The target was the exodeoxyribonuclease 7 small subunit from Chloroflexota.

Target sequence: MVKKKPKIEMSFEEAVEQLKTTTEELEQGKLSLDRAMELYENGMELATYCFELLNKAEIKIQEINVNHQIDLDKEE

Starting antibody Fv: VH: EVQLVESGGGLVQPKGSLKLSCAASGFSVSDSHGNWVRQAPGKGLEWVARILPKLLSYVTYYADSVKDRFTISRDDSQSMLYLQMNNLKTEDTAMYYCVRVGSSYWGQGTSVTVSS VL: DIQMTQSPASLSASVGETVTITCRASGNINNELAWFQQKQGKSPQLLVYNANNLADGVPSRFSGSGSGTQYSLKINSLQPEDFGSYYCQHSFSPLRTFGGGTKLEIK

Backbone model:
Amino acid sequence: MVKKKPKIEMSFEEAVEQLKTTTEELEQGKLSLDRAMELYENGMELATYCFELLNKAEIKIQEINVNHQIDLDKEE
Amino acid sequence: EVQLVESGGGLVQPKGSLKLSCAASGFSVSDSHGNWVRQAPGKGLEWVARILPKLLSYVTYYADSVKDRFTISRDDSQSMLYLQMNNLKTEDTAMYYCVRVGSSYWGQGTSVTVSS
Amino acid sequence: DIQMTQSPASLSASVGETVTITCRASGNINNELAWFQQKQGKSPQLLVYNANNLADGVPSRFSGSGSGTQYSLKINSLQPEDFGSYYCQHSFSPLRTFGGGTKLEIK
């Protein structure tokens, strides 16, 4: 069985909460440069992931709207 | 002290395979993103692959030039980063660098030569 | 993927001069840009992250600037140890791309 590449395995809510925690730790300003860079890099990945989930939801909504309009057009 | 030591380079024929290793110490290895960057002789830097930490599910990304031929992986318990290179081509000839912690730390590199 | 165009490809300058290297991204990278220095025979070293922040231990004669698609690295009062190659890299997307590099030669 061929396995696909792993994807980030968080719910949207979990990712947003982790992003908030990451941002709060960065804002406190008592971090080594190394830790700050790691947190920033993680935050960027989480933000990108959240954006991807929102974009998928927007596309799905558009598909629903298109299919609904197509069904209306087929009325005889 | 942060140390990154690459190994596993060498001379290999086209269509051959090679596995590179990077031993890491002196920082929180399991929290760090891992990268491989290469530099062909006399050329510029080319990013090759990255692997995300456990928190981010070890997601991997590859440059188009190596996609489906190279596999990045890591073993956090041994503080190792790997690059499995299959179906090697002459254009893969380069110095390969292990890069970690927001590109702050670079190893000395390991040389790969793909030649018939 | 976002392409990085770096200029000039090579540059000669005297000690004490000020030089500027530029990097243009094919799309907005929102300051997710780093600069690296590579001295001959050595591994690259991080100089600047997030467009304008100096990495630890980097002399203040280096500075980064820019926004959107256009970024610059400035070296004031050039020193003999600044000889080498310089690269920009974006980190705006999950993929990374380096500029083509600038070879700085000191007269």
């Amino acid at each position: 069985m061929v396995k696909k590449k792993p994807k980030i395995e968080m719910s949207f809510e979990e990712a947003v909460e982790q992003l908030k925690t990451t941002t709060e730790e960065l804002e406190q300003g008592k971090l080594s440069l190394d830790r700050a860079m790691e947190l920033y890099e993680n935050g960027m990945e989480l933000a990108t992931y959240c954006f991807e989930l929102l974009n998928k939801a927007e596309i799905k909504i558009q598909e629903i709207n298109v299919n609904h309009q197509i069904d209306l057009d087929k009325e005889e | 002290e942060v140390q990154l030591v690459e190994s596993g380079g060498g001379l290999v024929q086209p269509k051959g395979s090679l596995k590179l290793s990077c031993a890491a110490s002196g920082f929180s290895v399991s929290d760090s993103h891992g990268n491989w960057v290469r530099q062909a002789p006399g050329k510029g830097l080319e990013w090759v692959a990255r692997i995300l930490p456990k928190l981010l599910s070890y997601v991997t990304y590859y440059a188009d030039s190596v996609k489906d031929r190279f596999t990045i992986s890591r073993d956090d318990s041994q503080s190792m980063l790997y690059l499995q290179m299959n179906n090697l081509k002459t254009e893969d000839t380069a110095m390969y660098y292990c890069v970690r912690v927001g590109s702050s730390y670079w190893g000395q590199g390991t040389s790969v030569t793909v030649s018939s | 993927d976002i392409q990085m165009t770096q200029s000039p490809a090579s540059l000669s300058a005297s000690v004490g001069e000020t030089v500027t290297i530029t990097c243009r991204a094919s799309g907005n990278i929102n300051n997710e840009l780093a600069w690296f220095q590579q001295k001959q025979g050595k591994s690259p070293q991080l100089l600047v992250y997030n467009a304008n922040n100096l990495a630890d231990g980097v002399p203040s004669r280096f500075s980064g600037s820019g926004s959107g698609t256009q970024y610059s690295l400035k070296i004031n009062s050039l020193q003999p140890e600044d000889f080498g190659s310089y690269y920009c890299q974006h980190s705006f997307s999950p993929l990374r791309t380096f500029g083509g590099g600038t070879k700085l030669e000191i007269k």

All structures were predicted, and effects on binding were judged from a model's interface score rather than measured.

## Mutant 1: HC L52I and V101L

The heavy-chain (HC) edits L52I and V101L, numbered sequentially along the chain, were predicted to weaken binding greatly relative to the starting design, which remained the baseline. HC Leu52 had rested against target Glu45, and HC Val101 against target Asp34. The mutant could not be placed reliably on the target, and the effects of these two conservative edits could not be separated.

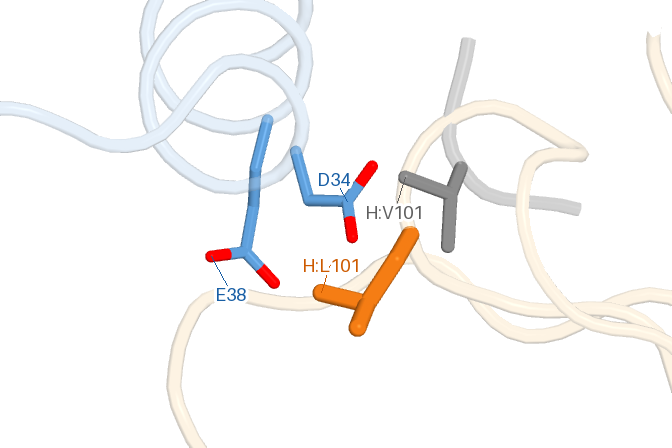
HC V101L beside target Asp34 and Glu38, with the old side chain gray, the new one orange and target residues blue. Here and below, any dashes link polar atoms that lie close in one sampled model; some don't hold up in repeat predictions, and the text doesn't count them.

## Mutant 2: HC L56F and Y58F

The modelled interface improved with HC L56F and Y58F, and both entered the baseline. In CDR-H2, Phe56 kept the leucine's contacts with target Ile8, Asn42, Glu45 and Leu46 and also reached Met10, suggesting that the ring filled this partly hydrophobic patch more completely. HC Phe58 grazed target Pro6, whereas the tyrosine had made no stable contact, but neither edit was tested alone. Elsewhere, the HC Asp31 backbone gained a hydrogen bond to target Asn42, while light-chain (LC) Glu32 lost contact with target Tyr40.

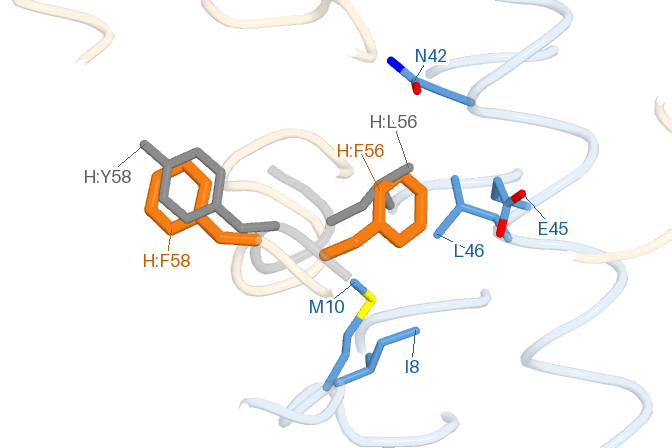
HC L56F and Y58F with target Ile8, Met10, Asn42, Glu45 and Leu46.

## Mutant 3: HC S32H

HC S32H was far inferior by the score and was discarded. The serine had only brushed target Glu38, yet histidine left no dependable binding pose. The larger ring may have disturbed its CDR-H1 neighbours Asp31 and His33, which both made polar contacts with the target.

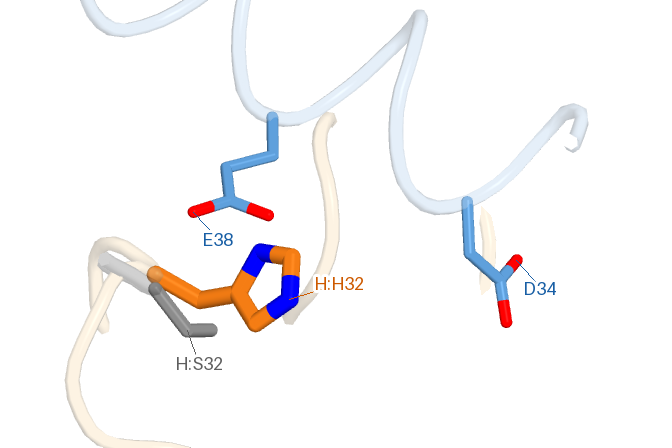
HC S32H near target Asp34 and Glu38.

## Mutant 4: HC P53L and LC D56W

Combining HC P53L with LC D56W was expected to hurt binding severely, so the baseline stood. HC Pro53 had lain at the edge of target Asn42, and LC Asp56 against target Leu33. Either a loss of proline's rigidity or the bulk of tryptophan could have been responsible, but the modelled complex was too uncertain to tell.

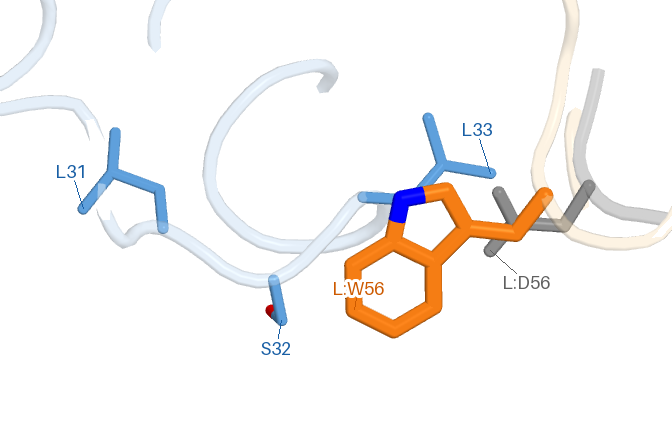
LC D56W with target Leu31, Ser32 and Leu33.

## Mutant 5: HC F56I

With HC F56I, the modelled interface deteriorated sharply, and the edit was rejected. Phenylalanine had spanned target Ile8 and Met10 in a loop and Asn42, Glu45 and Leu46 in a helix; isoleucine gave no reliable arrangement. Because the equally sized leucine had served in the starting design, branching next to the backbone was a likelier cause than lost volume alone.

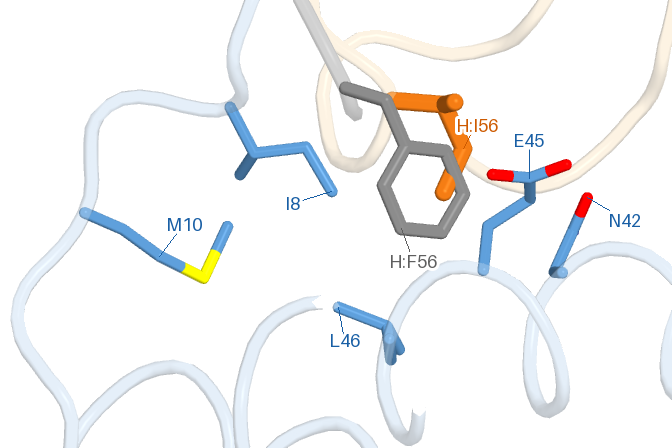
HC F56I among target Ile8, Met10, Asn42, Glu45 and Leu46.

## Mutant 6: HC F56I and V101T

HC F56I together with V101T was predicted to weaken binding substantially, and neither was kept. The edits replaced the CDR-H2 ring and introduced a hydroxyl where HC Val101 had met target Asp34. No trustworthy pose emerged, but F56I had done the same alone, so little was learned about threonine.

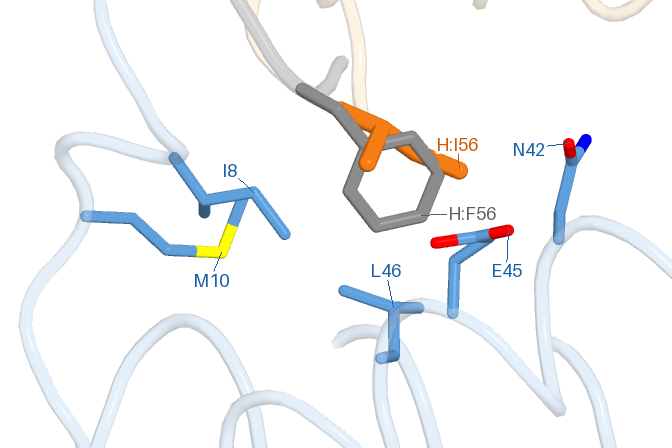
HC F56I in the double mutant, with target Ile8, Met10, Asn42, Glu45 and Leu46.

## Mutant 7: HC S104V and LC D56Y

The pair HC S104V and LC D56Y was roughly equivalent to the baseline by the score and was not adopted. Valine packed against target Met37, which serine had only skimmed, and tyrosine preserved the aspartate's contact with target Leu33. Target Glu41 gained a hydrogen bond to the HC Gly102 backbone but lost its salt bridge with LC Arg96, so gains and losses may have cancelled.

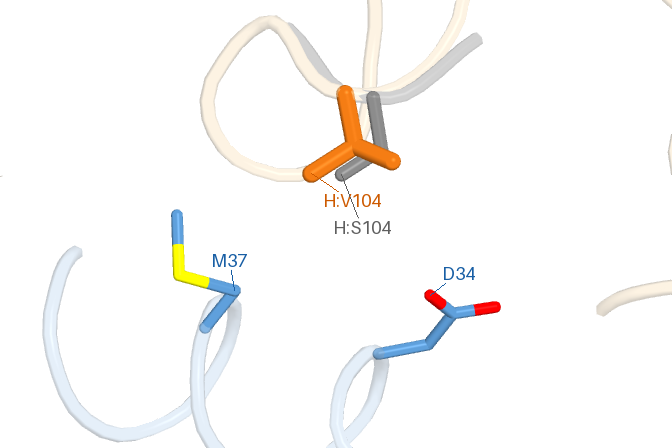
HC S104V beside target Asp34 and Met37.

## Mutant 8: HC L52N

HC L52N was expected to hurt binding badly, and leucine was retained. Its packing against target Glu45 gave way to a complex that could not be modelled with confidence. Even a glutamate offers nonpolar carbons along its side chain, and the polar asparagine probably covered these less well.

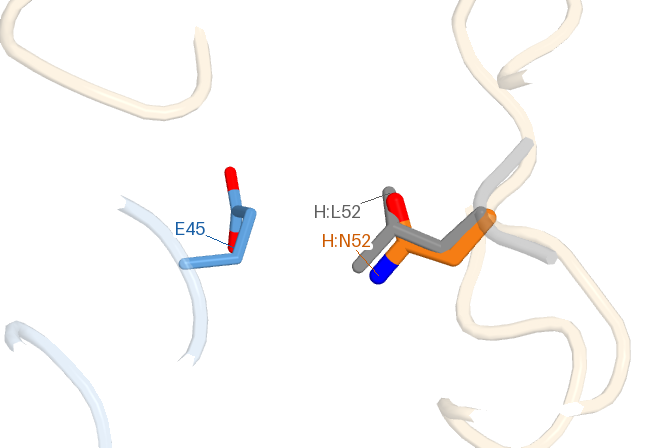
HC L52N, superimposed on the baseline pose, with target Glu45.

## Mutant 9: LC R96G

LC R96G caused a large deterioration of the modelled interface and was dropped. The arginine had formed a salt bridge with target Glu41, whereas the glycine mutant had no well-defined pose. Mutant 7 had lost that bridge without a net penalty, so the arginine's bulk or its support of CDR-L3 may also have mattered.

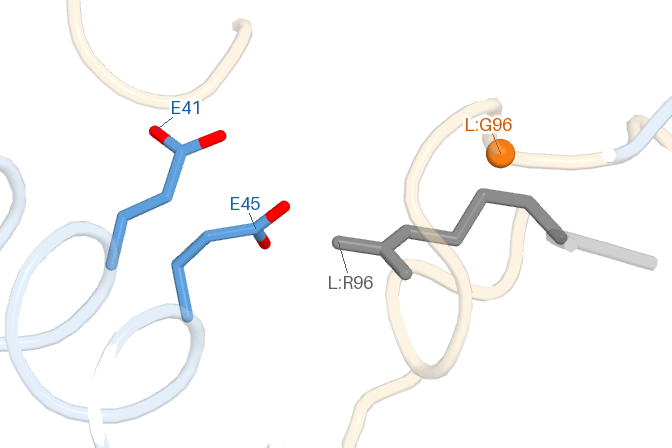
LC R96G opposite target Glu41 and Glu45.

## Mutant 10: HC V101R

Predicted binding was essentially unchanged by HC V101R, and the baseline kept valine. Where valine had touched only target Asp34, arginine lay along Asp34, Arg35 and Glu38 and formed salt bridges with both acids. It also came close to the positive charge of target Arg35, while HC Asp31 approached target Glu38. These repulsions plausibly offset the new attractions.

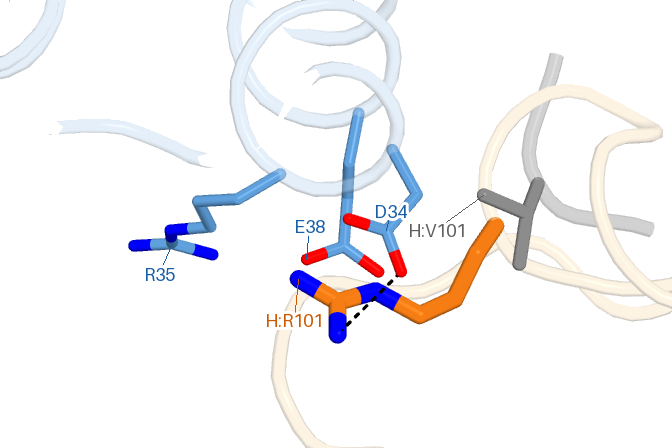
HC V101R with target Asp34, Arg35 and Glu38.

## Mutant 11: HC Y105R

HC Y105R was predicted to strengthen binding and was carried forward. The CDR-H3 tyrosine had packed against and hydrogen-bonded to target Asp34; arginine formed a salt bridge instead. Nearby, HC Ser104 gained a hydrogen bond to the same aspartate, the HC Gly102 backbone gained one to target Glu41, and HC Val101 reached target Glu38. Unlike HC position 101, this site appeared to let a cation reach the acid without meeting target Arg35.

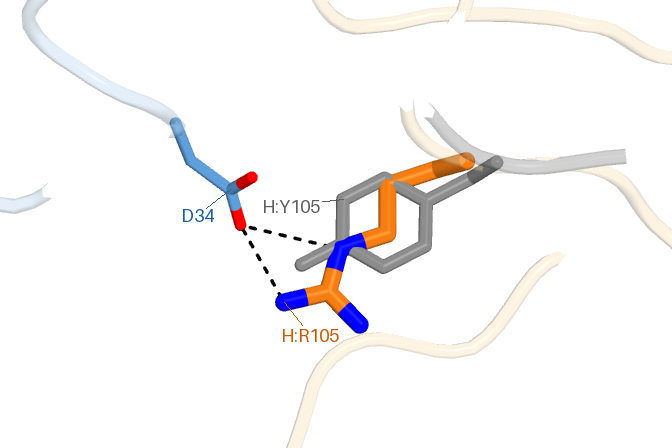
HC Y105R next to target Asp34.

## Mutant 12: HC S103P

The HC S103P mutant was inferior by the score and was set aside. Neither serine nor proline contacted the target consistently, so the effect was probably indirect. Packing against target Glu38 passed from HC Val101 to HC Asp31, consistent with proline altering the CDR-H3 backbone.

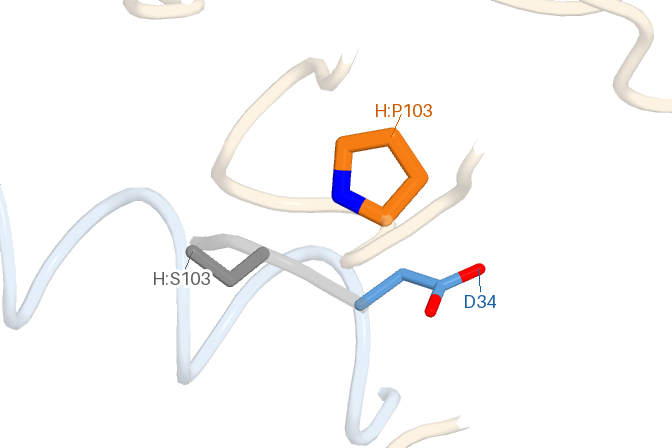
HC S103P near target Asp34, with the baseline binder superimposed on the mutant pose.

## Mutant 13: HC F56L and G102I

Together, HC F56L and G102I were expected to hurt binding, leaving the baseline in place. Leucine still met target Asn42, Glu45 and Leu46 but fell short of Ile8 and Met10. Isoleucine kept the glycine's backbone hydrogen bond to target Glu41 and added packing there and on Met37. The lost loop contacts may have outweighed these additions, although replacing a flexible glycine could have carried its own cost.

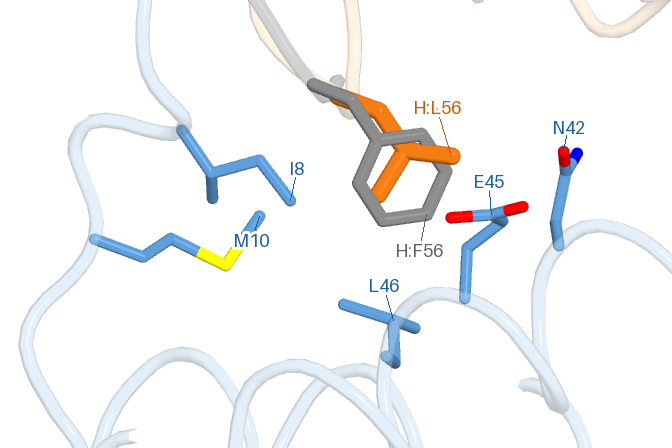
HC F56L with target Ile8, Met10, Asn42, Glu45 and Leu46.

## Mutant 14: HC P53V and S57A

HC P53V with S57A proved far inferior by the score, and both were discarded. Proline had made marginal contact with target Asn42, and serine had hydrogen-bonded to the backbone of target Lys7. The mutant's placement was unreliable, perhaps because CDR-H2 lost a conformational restraint, an anchoring hydroxyl, or both.

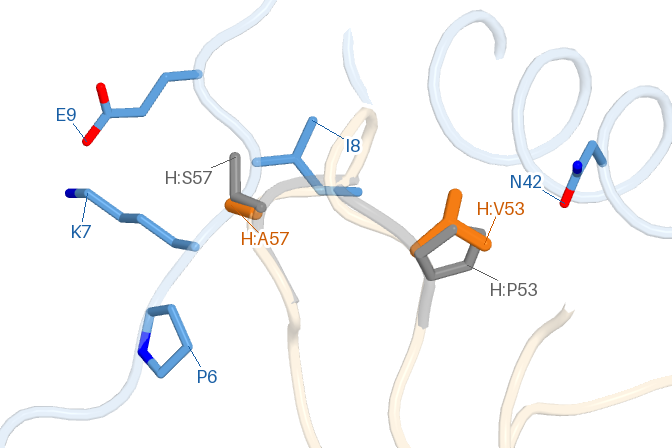
HC P53V and S57A, superimposed on the baseline pose, with target Pro6 through Glu9 and Asn42.

## Mutant 15: LC A55T

LC A55T made no appreciable difference to predicted binding and was not retained. Alanine and threonine alike sat at the fringe of target Leu33. HC Val101 lost contact with target Glu38, and LC Arg96 its salt bridge with target Glu41, suggesting that neither interaction was decisive.

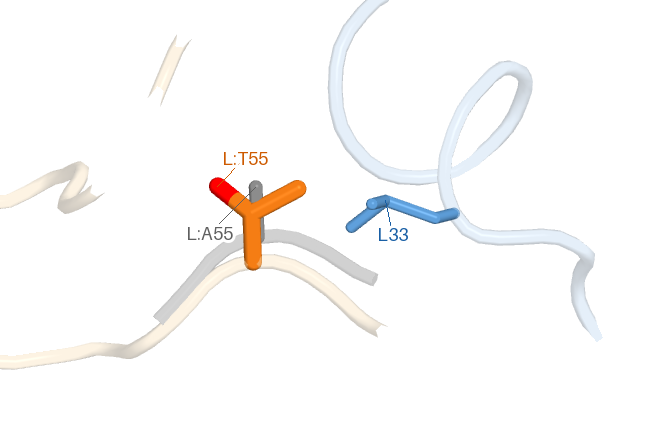
LC A55T beside target Leu33.

## Mutant 16: HC F56K and LC Y49V

After HC F56K and LC Y49V, the modelled interface deteriorated drastically, and the baseline was unchanged. HC Phe56 had covered the patch around target Ile8, Met10 and Leu46, while the framework residue LC Tyr49 had covered target Leu33 and Met37. With both rings gone, no credible pose was found. Lost hydrophobic packing was a reasonable explanation, but it could not be assigned to one site.

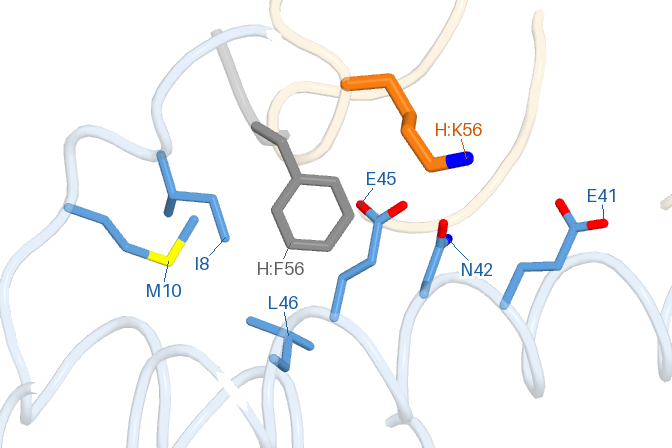
HC F56K with target Ile8, Met10, Glu41, Asn42, Glu45 and Leu46.

## Mutant 17: HC V101M

HC V101M was expected neither to help nor to hurt, so valine stayed. Methionine maintained packing on target Asp34 but not Glu38, which HC Asp31 contacted instead, and the HC Gly102 hydrogen bond to target Glu41 disappeared. As with arginine, the position seemed to accommodate a longer side chain without benefiting from it.

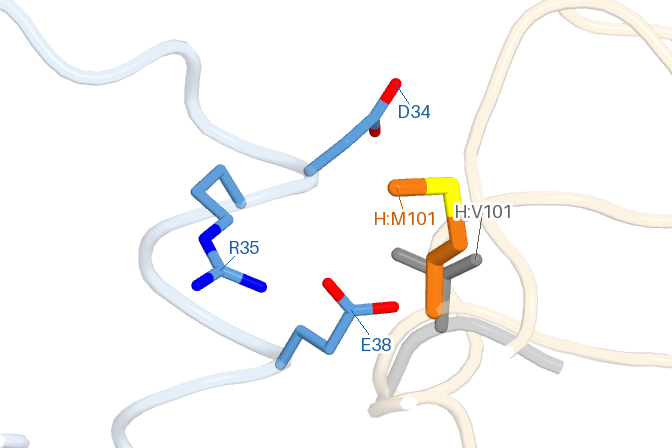
HC V101M near target Asp34, Arg35 and Glu38.

## Mutant 18: HC S104K

HC S104K was superior by the score and became part of the baseline. Serine had hydrogen-bonded to target Asp34 and touched Met37. Lysine stretched across target Leu33, Asp34 and Met37 and formed a salt bridge with the aspartate. Its hydrocarbon stem and charged tip apparently matched a surface on which nonpolar residues adjoin an acid; the valine in mutant 7 had offered only packing.

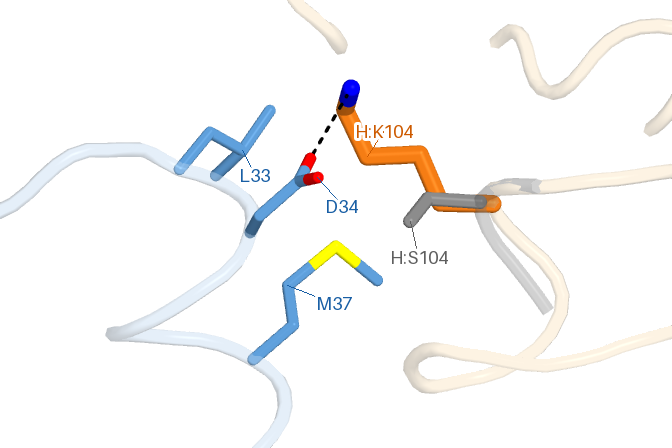
HC S104K with target Leu33, Asp34 and Met37.

## The resulting design and the target's preferences

Mutant 18 was the best design overall, carrying HC L56F, Y58F, S104K and Y105R. It was far superior to the starting design by the score, although its interface was predicted with only moderate confidence.

Final sequence: VH: EVQLVESGGGLVQPKGSLKLSCAASGFSVSDSHGNWVRQAPGKGLEWVARILPKLFSFVTYYADSVKDRFTISRDDSQSMLYLQMNNLKTEDTAMYYCVRVGSKRWGQGTSVTVSS VL: DIQMTQSPASLSASVGETVTITCRASGNINNELAWFQQKQGKSPQLLVYNANNLADGVPSRFSGSGSGTQYSLKINSLQPEDFGSYYCQHSFSPLRTFGGGTKLEIK

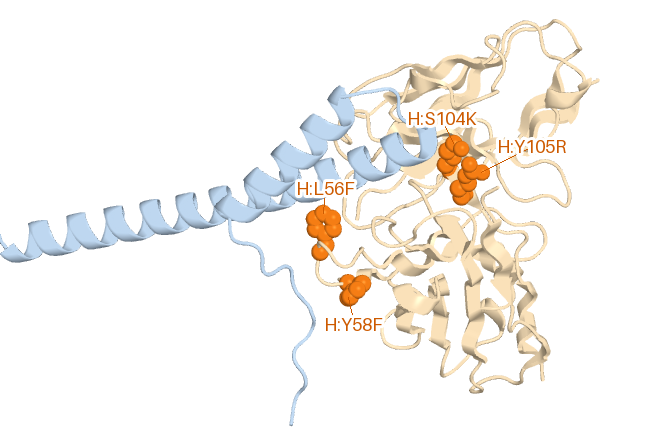
The whole final complex, with the target pale blue, the binder pale orange and side chains that differ from the start as orange spheres.

The predictions favored positive side chains facing the target's acidic helical surface. HC Lys104 and Arg105, each beneficial as a single edit, converged on target Asp34, while HC Arg50 paired with target Glu45 and LC Arg96 with target Glu41. Placement mattered, since arginine at HC position 101, close to target Arg35, brought no gain. Two unedited residues added polar contacts: HC Asp31 with target Arg35, and HC His33 with target Glu41 and Asn42.

The favored design also covered the target's nonpolar surfaces, with the aromatic HC Phe56 over target Ile8, Met10 and Leu46, HC Leu52 along target Glu45, and LC Tyr49 over target Leu33 and Met37. Single edits argued against isoleucine at HC 56, asparagine at HC 52, histidine at HC 32, proline at HC 103 and glycine at LC 96. The predictions also favored keeping HC Pro53, Ser57 and Gly102 and LC Tyr49, although that evidence came only from paired edits.